User: The target is the dinitrogenase iron-molybdenum cofactor biosynthesis domain-containing protein from Desulfovibrionaceae.

Target sequence: MEKILIPLLGKELAPRFDLAAEVLVVSIIRETSAMGRVEEKNVAIENPSAESMCRAAVSEGIQTVICAGIEKEFFDFLEWKGIRVVDDICGPADIVLEAYLGGRIAHGQNYYQETK

Starting minibinder: SRAAFAAYELTPEEYEEFAAEFLRAMGGKAELRSPTSAKTIVRALLHQAVRELFGDEPSANPTDEDLRRVRRELRRALRRLARELRR

All structures and changes in binding here are predictions, not measurements.

The first trial gives the binder methionine in place of Arg43 and isoleucine in place of Ala44. What happens?

Expert: The pair is predicted to strengthen binding greatly. Both helix 3 positions keep their contacts, while Met43 adds the target's Tyr112 and Ile44 reaches beyond Pro15 to Cys90 and Tyr112. Nonpolar bulk probably suits this patch, though the credit cannot be divided. This variant becomes the reference, the best design so far, on which further edits are made.

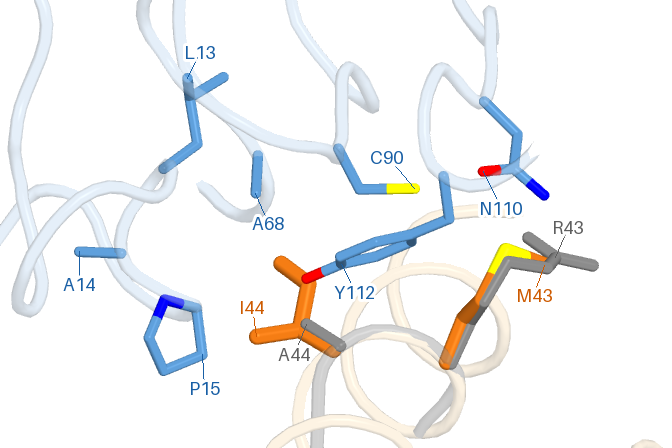
Met43 and Ile44 (orange) replace Arg43 and Ala44 (gray) near target Pro15, Cys90 and Tyr112 (blue). These views use one predicted model apiece and draw its polar contacts as dashes; only those that persist from model to model count as bonds in the text.

User: What about glutamate in place of Leu32, with threonine in place of Ile44?

Expert: Together they are predicted to be severely damaging, and the reference stands. No reliable complex emerges, but both edits add polarity, and threonine may poorly replace isoleucine against the target's Pro15, Cys90 and Tyr112.

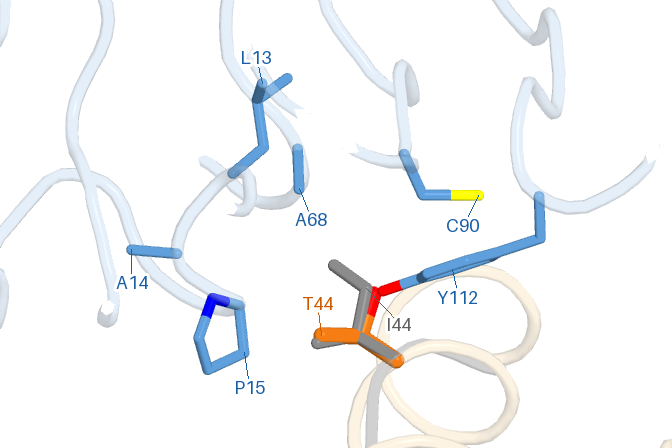
Threonine in place of Ile44, overlaid on the reference pose near target Pro15, Cys90 and Tyr112.

User: And phenylalanine in place of Arg2, with lysine in place of Glu31?

Expert: This pair is predicted to weaken binding and is dropped. In helix 1, Phe2 trades the target's Gln113, Glu114 and Thr115 for Pro92 and Tyr112. In the loop, Lys31 keeps the backbone hydrogen bond to target Lys72, although their like charges may repel.

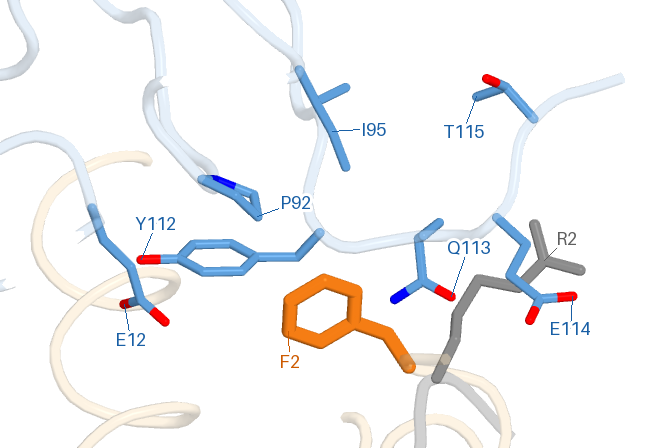
Phenylalanine in place of Arg2, near target Pro92, Tyr112 and Gln113.

User: How does histidine in place of Ala30 fare with arginine in place of Ser37?

Expert: The combination is predicted to be highly deleterious and is discarded. In the reference, Ala30 rests against target Glu71, and Ser37 hydrogen-bonds to target Asp88. The variant's placement is uncertain, so crowding by the larger side chains is only a possibility.

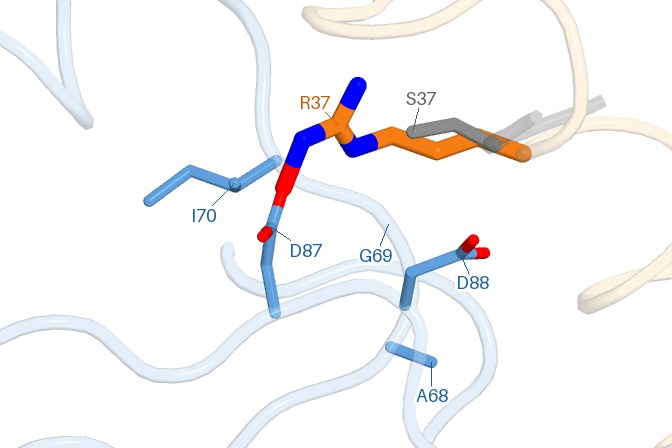
Arginine in place of Ser37, near target Gly69 and Asp88.

User: What follows from glutamine in place of Arg33 and isoleucine in place of Leu45?

Expert: They are predicted to diminish binding sharply, so neither is kept. The loop's Arg33 forms a salt bridge with target Asp87, lies against Lys72 and Phe75, and pairs its backbone with Ile70. Gln33 only grazes the target, and neighboring loop contacts disappear too. That loss probably outweighs the closer fit of Ile45 against target Pro15.

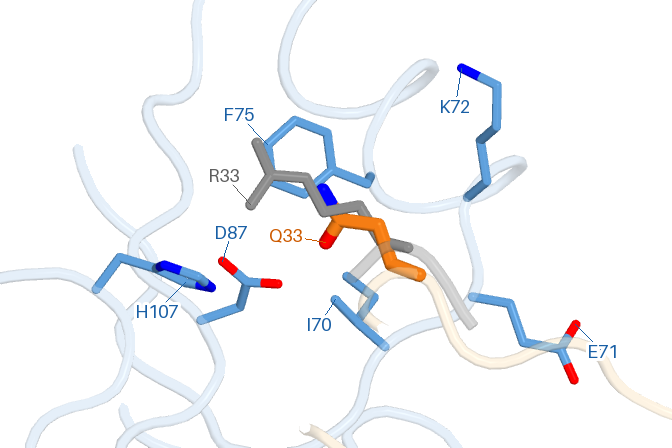
Glutamine in place of Arg33, near target Ile70, Phe75 and Asp87.

User: What about tyrosine in place of Ser37, plus valine in place of His47?

Expert: These are predicted to be deleterious and are left behind. Val47 still meets target Tyr112. Tyr37 exchanges the hydrogen bond to target Asp88 for one to Arg16 and lies on Gly69 and Ile70. The binder's Arg33 loses its hold on that same Ile70, suggesting that the ring displaces the loop.

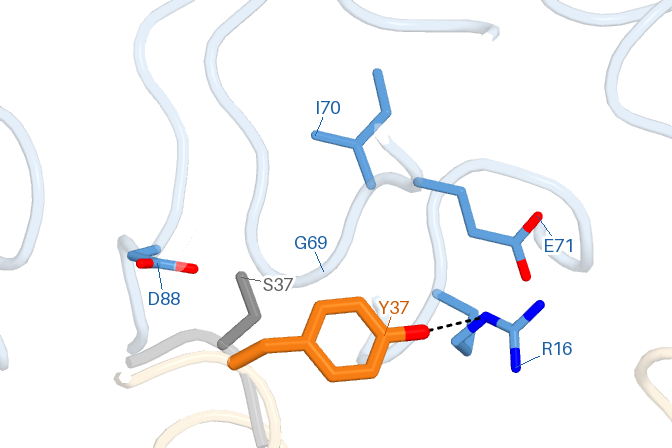
Tyrosine in place of Ser37, near target Arg16, Gly69 and Ile70.

User: And valine in place of Ile41, with glutamine in place of Arg51?

Expert: The pair is predicted to weaken binding greatly, leaving the reference unchanged. There is no dependable structure to inspect. Valine may reach target Pro15 less well, and glutamine cannot form the salt bridge to target Glu12, but this trial does not separate those effects.

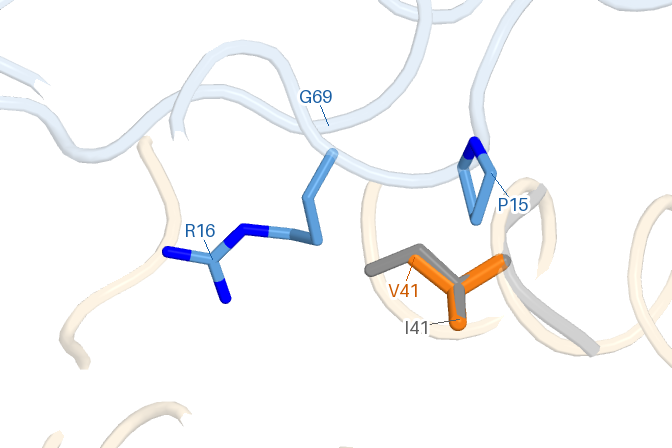
Valine in place of Ile41, near target Pro15, Arg16 and Gly69.

User: What does leucine in place of His47 do alone?

Expert: It is predicted to be very damaging and is not adopted. His47, on helix 3, lies against target Tyr112, whereas the leucine variant cannot be placed reliably. Shape may matter, but valine retained that contact earlier, so the contacts do not explain so large a loss.

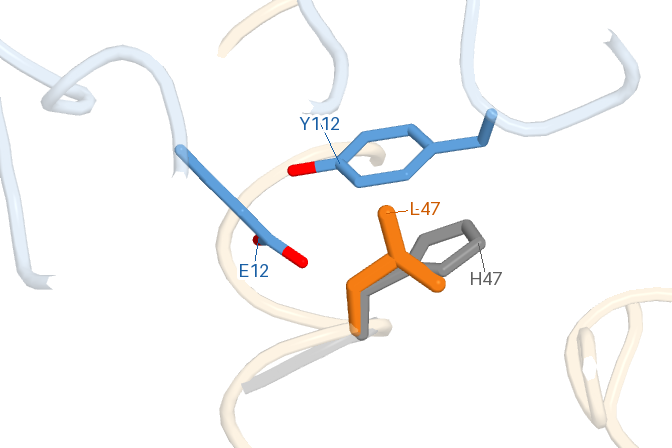
Leucine in place of His47, overlaid on the reference pose near target Glu12 and Tyr112.

User: And aspartate in place of Glu31?

Expert: This edit is predicted to diminish binding, so Glu31 stays. The charge and the backbone hydrogen bond to target Lys72 both survive, and new contacts even appear elsewhere, leaving the decline unexplained.

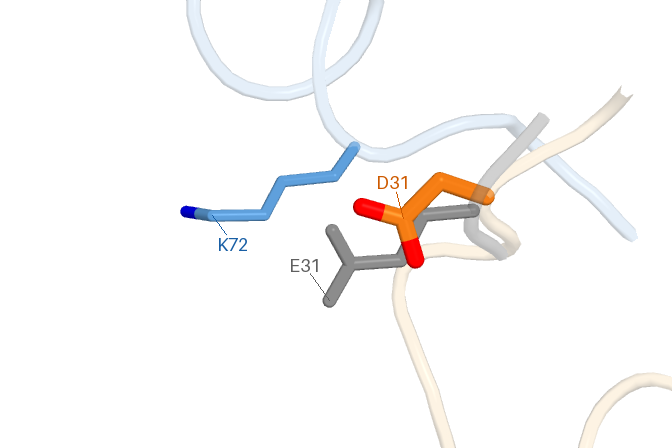
Aspartate in place of Glu31, beside target Lys72.

User: What happens with tyrosine in place of Phe22?

Expert: It is predicted to be beneficial and joins the reference. Phe22, in helix 2, has no lasting contact with the target, but Tyr22 hydrogen-bonds to target Arg16, presumably through its added hydroxyl. The binder also gains hydrogen bonds from Ser37 to target Asp88 and from Gln48 to target Glu12.

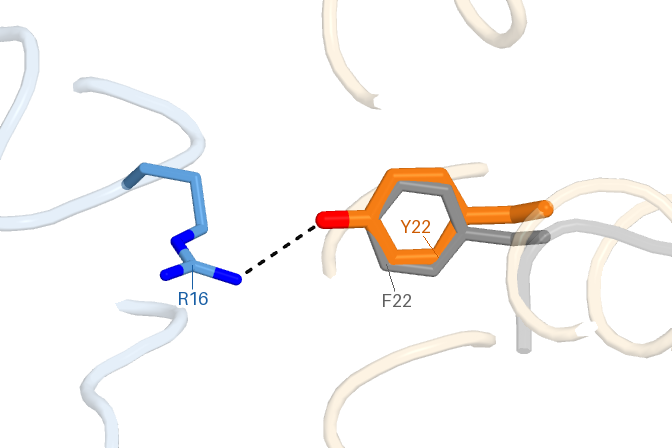
Tyrosine in place of Phe22, beside target Arg16.

User: How about alanine in place of Ser37?

Expert: Alanine is predicted to boost binding and is carried forward. This helix 3 position gives up its hydrogen bonds to target Asp88, but the binder's Thr40 gains one and its Ser34 settles against that aspartate. Alanine favors helices, which may help while its neighbors satisfy the charged group.

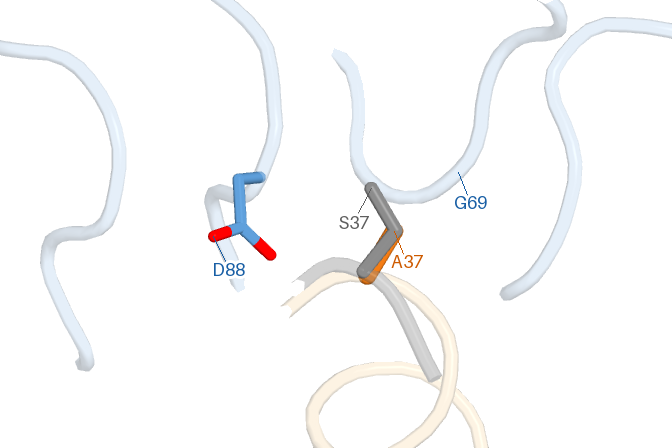
Alanine in place of Ser37, near target Gly69 and Asp88.

User: And lysine in place of Glu84?

Expert: The charge reversal is predicted to be neutral, and the reference keeps Glu84. Either side chain rests on target Leu19 from helix 4, suggesting that this contact depends little on charge.

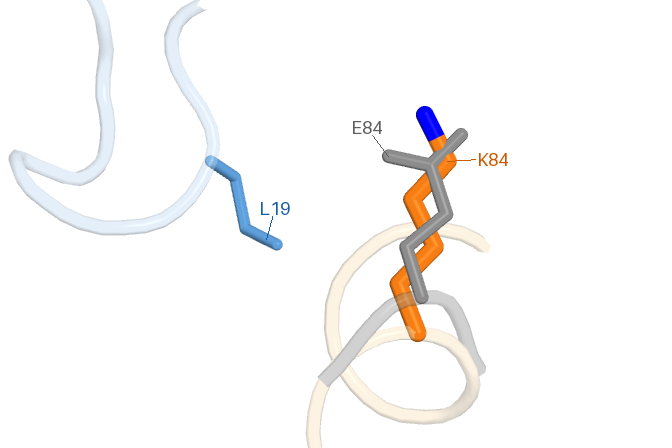
Lysine in place of Glu84, beside target Leu19.

User: What about glutamate in place of Leu32, now with asparagine in place of Thr36?

Expert: This pair is predicted to be strongly deleterious and is set aside, with no trustworthy bound arrangement. In the reference, Leu32 brushes the target around Ile70 and Glu71, and Thr36 hydrogen-bonds to target Asp88. Both trials containing Glu32 fare badly, perhaps through repulsion from Glu71, though neither isolates it.

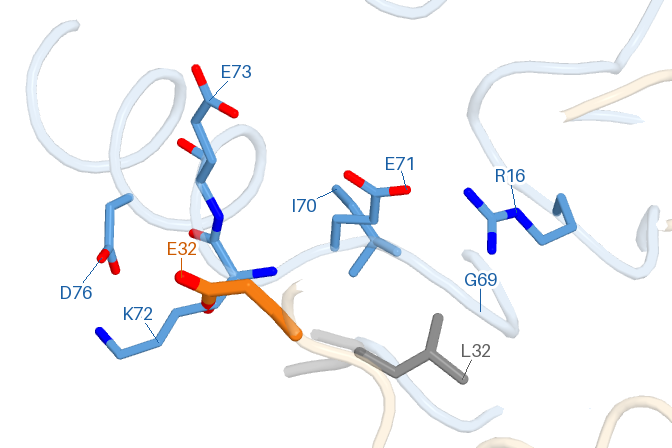
Glutamate in place of Leu32, overlaid on the reference pose near target Arg16, Ile70 and Glu71.

User: And phenylalanine in place of Leu32, with alanine in place of Leu85?

Expert: Together they are predicted to be advantageous, and both enter the reference. Where leucine made glancing contact, Phe32 sits against the target's Arg16, Gly69, Ile70 and Glu71. In helix 4, Ala85 keeps target Arg16 but loses Leu19. The broad ring plausibly covers this surface better, although the gain belongs to the pair.

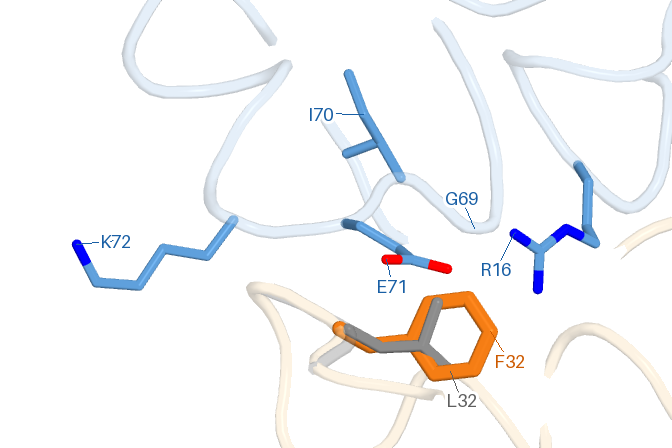
Phenylalanine in place of Leu32, near target Arg16, Gly69, Ile70 and Glu71.

User: What does threonine in place of Arg2 do?

Expert: It is predicted to be tolerated, without a gain that would change the reference. Arg2 leans on target Thr115, which the shorter threonine hardly reaches, so that contact probably contributes little.

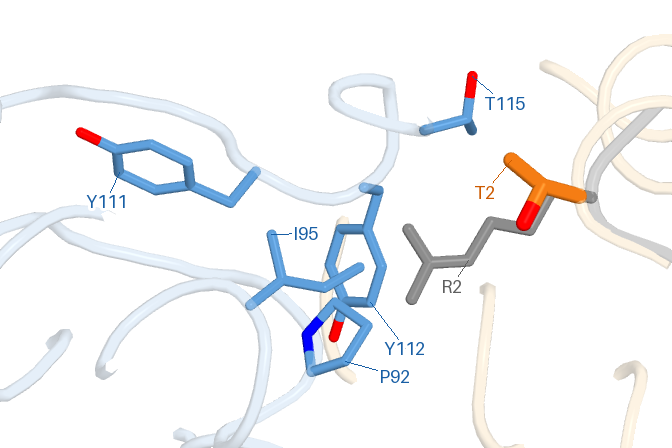
Threonine in place of Arg2, near target Tyr112 and Thr115.

User: How about leucine in place of Thr40 and serine in place of Met43?

Expert: They are predicted to weaken binding severely and are dropped. The complex is too uncertain to read. Leucine lacks the hydroxyl that Thr40 offers target Asp88, while serine is probably too short to cover the target's Cys90, Asn110 and Tyr112. Either could be responsible.

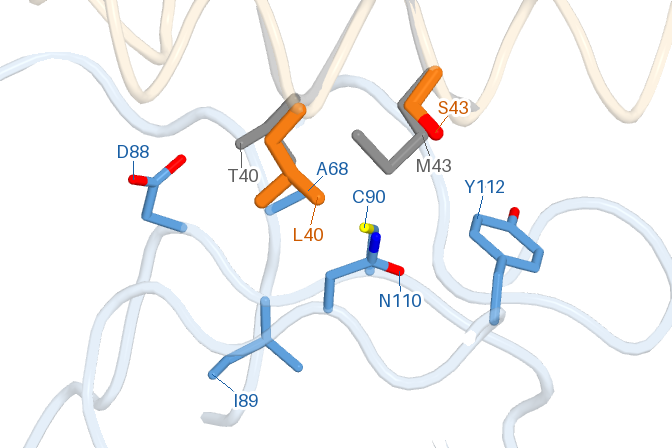
Leu40 and Ser43 replace Thr40 and Met43, overlaid on the reference pose near target Asp88, Cys90 and Tyr112.

User: And histidine in place of Glu31, with isoleucine in place of Arg33?

Expert: These edits are predicted to be highly damaging, and the reference holds. No convincing binding mode appears. Both original residues pair with the target's backbone, and isoleucine cannot reproduce arginine's salt bridge to target Asp87, so the loop may lose its anchor.

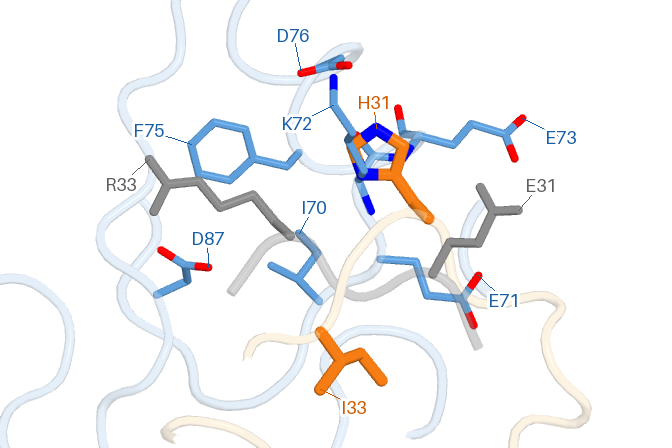
His31 and Ile33 replace Glu31 and Arg33, overlaid on the reference pose near target Lys72, Phe75 and Asp87.

User: What about arginine in place of Thr36?

Expert: The edit is predicted to be neutral and is not retained. This loop position loses its hydrogen bond to target Asp88, which may be dispensable because the binder's Ser34 and Thr40 also engage that residue.

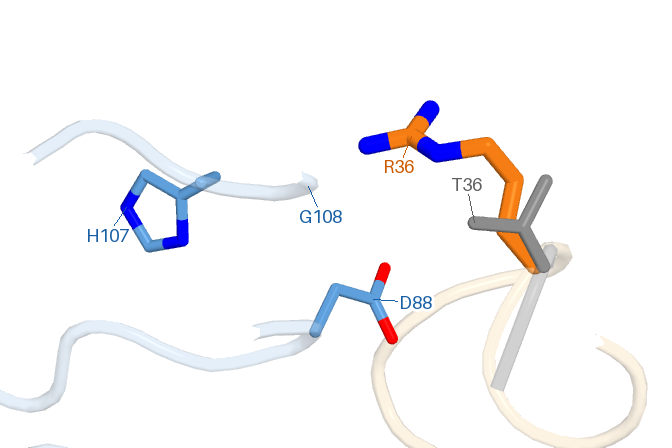
Arginine in place of Thr36, near target Asp88 and Gly108.

User: And alanine in place of Arg2, with asparagine in place of Arg51?

Expert: The pair is predicted to be tolerated, about level with the reference, which stays. Ala2 touches target Glu114 instead of Thr115, and Asn51 loses the salt bridge to target Glu12. That bridge thus seems expendable, which casts suspicion on valine in place of Ile41 in the earlier trial.

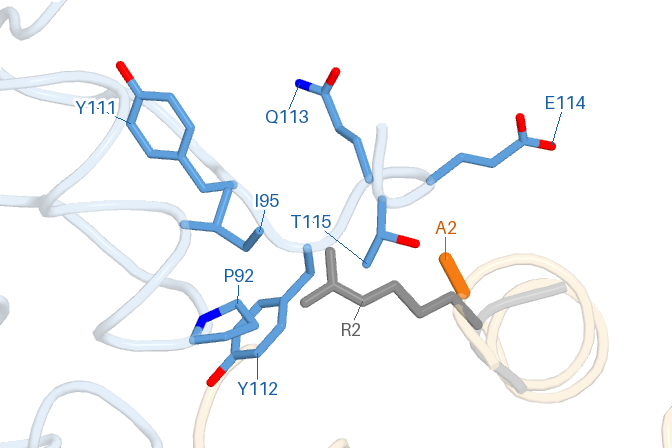
Alanine in place of Arg2, near target Glu114 and Thr115.

User: Which design comes out best overall?

Expert: It carries Tyr22, Phe32, Ala37, Met43, Ile44 and Ala85, which together are predicted to strengthen binding greatly over the start.

Its sequence: SRAAFAAYELTPEEYEEFAAEYLRAMGGKAEFRSPTAAKTIVMILLHQAVRELFGDEPSANPTDEDLRRVRRELRRALRRLAREARR

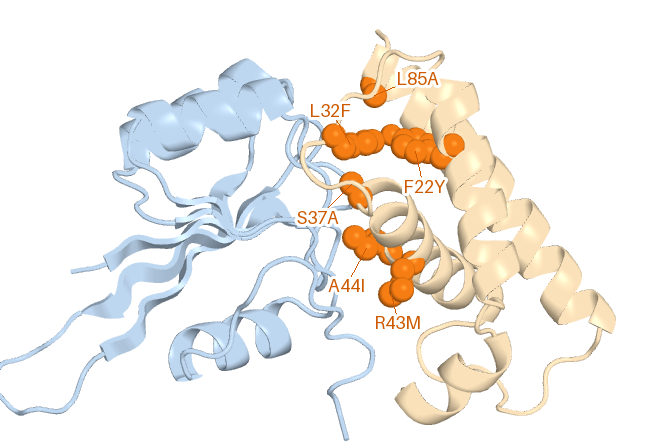
The whole complex, with the target pale blue, the binder pale orange and side chains that differ from the start as orange spheres.

User: What does this target want from a binder?

Expert: The predictions favor substantial nonpolar side chains on helix 3, with Ile41, Met43 and Ile44 covering the target's Pro15, Cys90 and Tyr112, and His47 kept alongside. Near target Asp88, they favor a small residue at binder position 37 and a hydroxyl at 40.

In the binder's loop, they favor Glu31 and Arg33 pairing with the target's backbone, the arginine also bridging to target Asp87, and an aromatic ring at 32. On helix 2, Tyr22 supplies a hydrogen bond to target Arg16. Binder positions 2, 36, 51 and 84 appear more forgiving.

The predictions argue against leucine at 47 and aspartate at 31. Less certainly, because these edits come in pairs, they also disfavor an acid at 32, replacing Arg33, bulk at 37, leucine at 40, and smaller or polar side chains at 41, 43 and 44.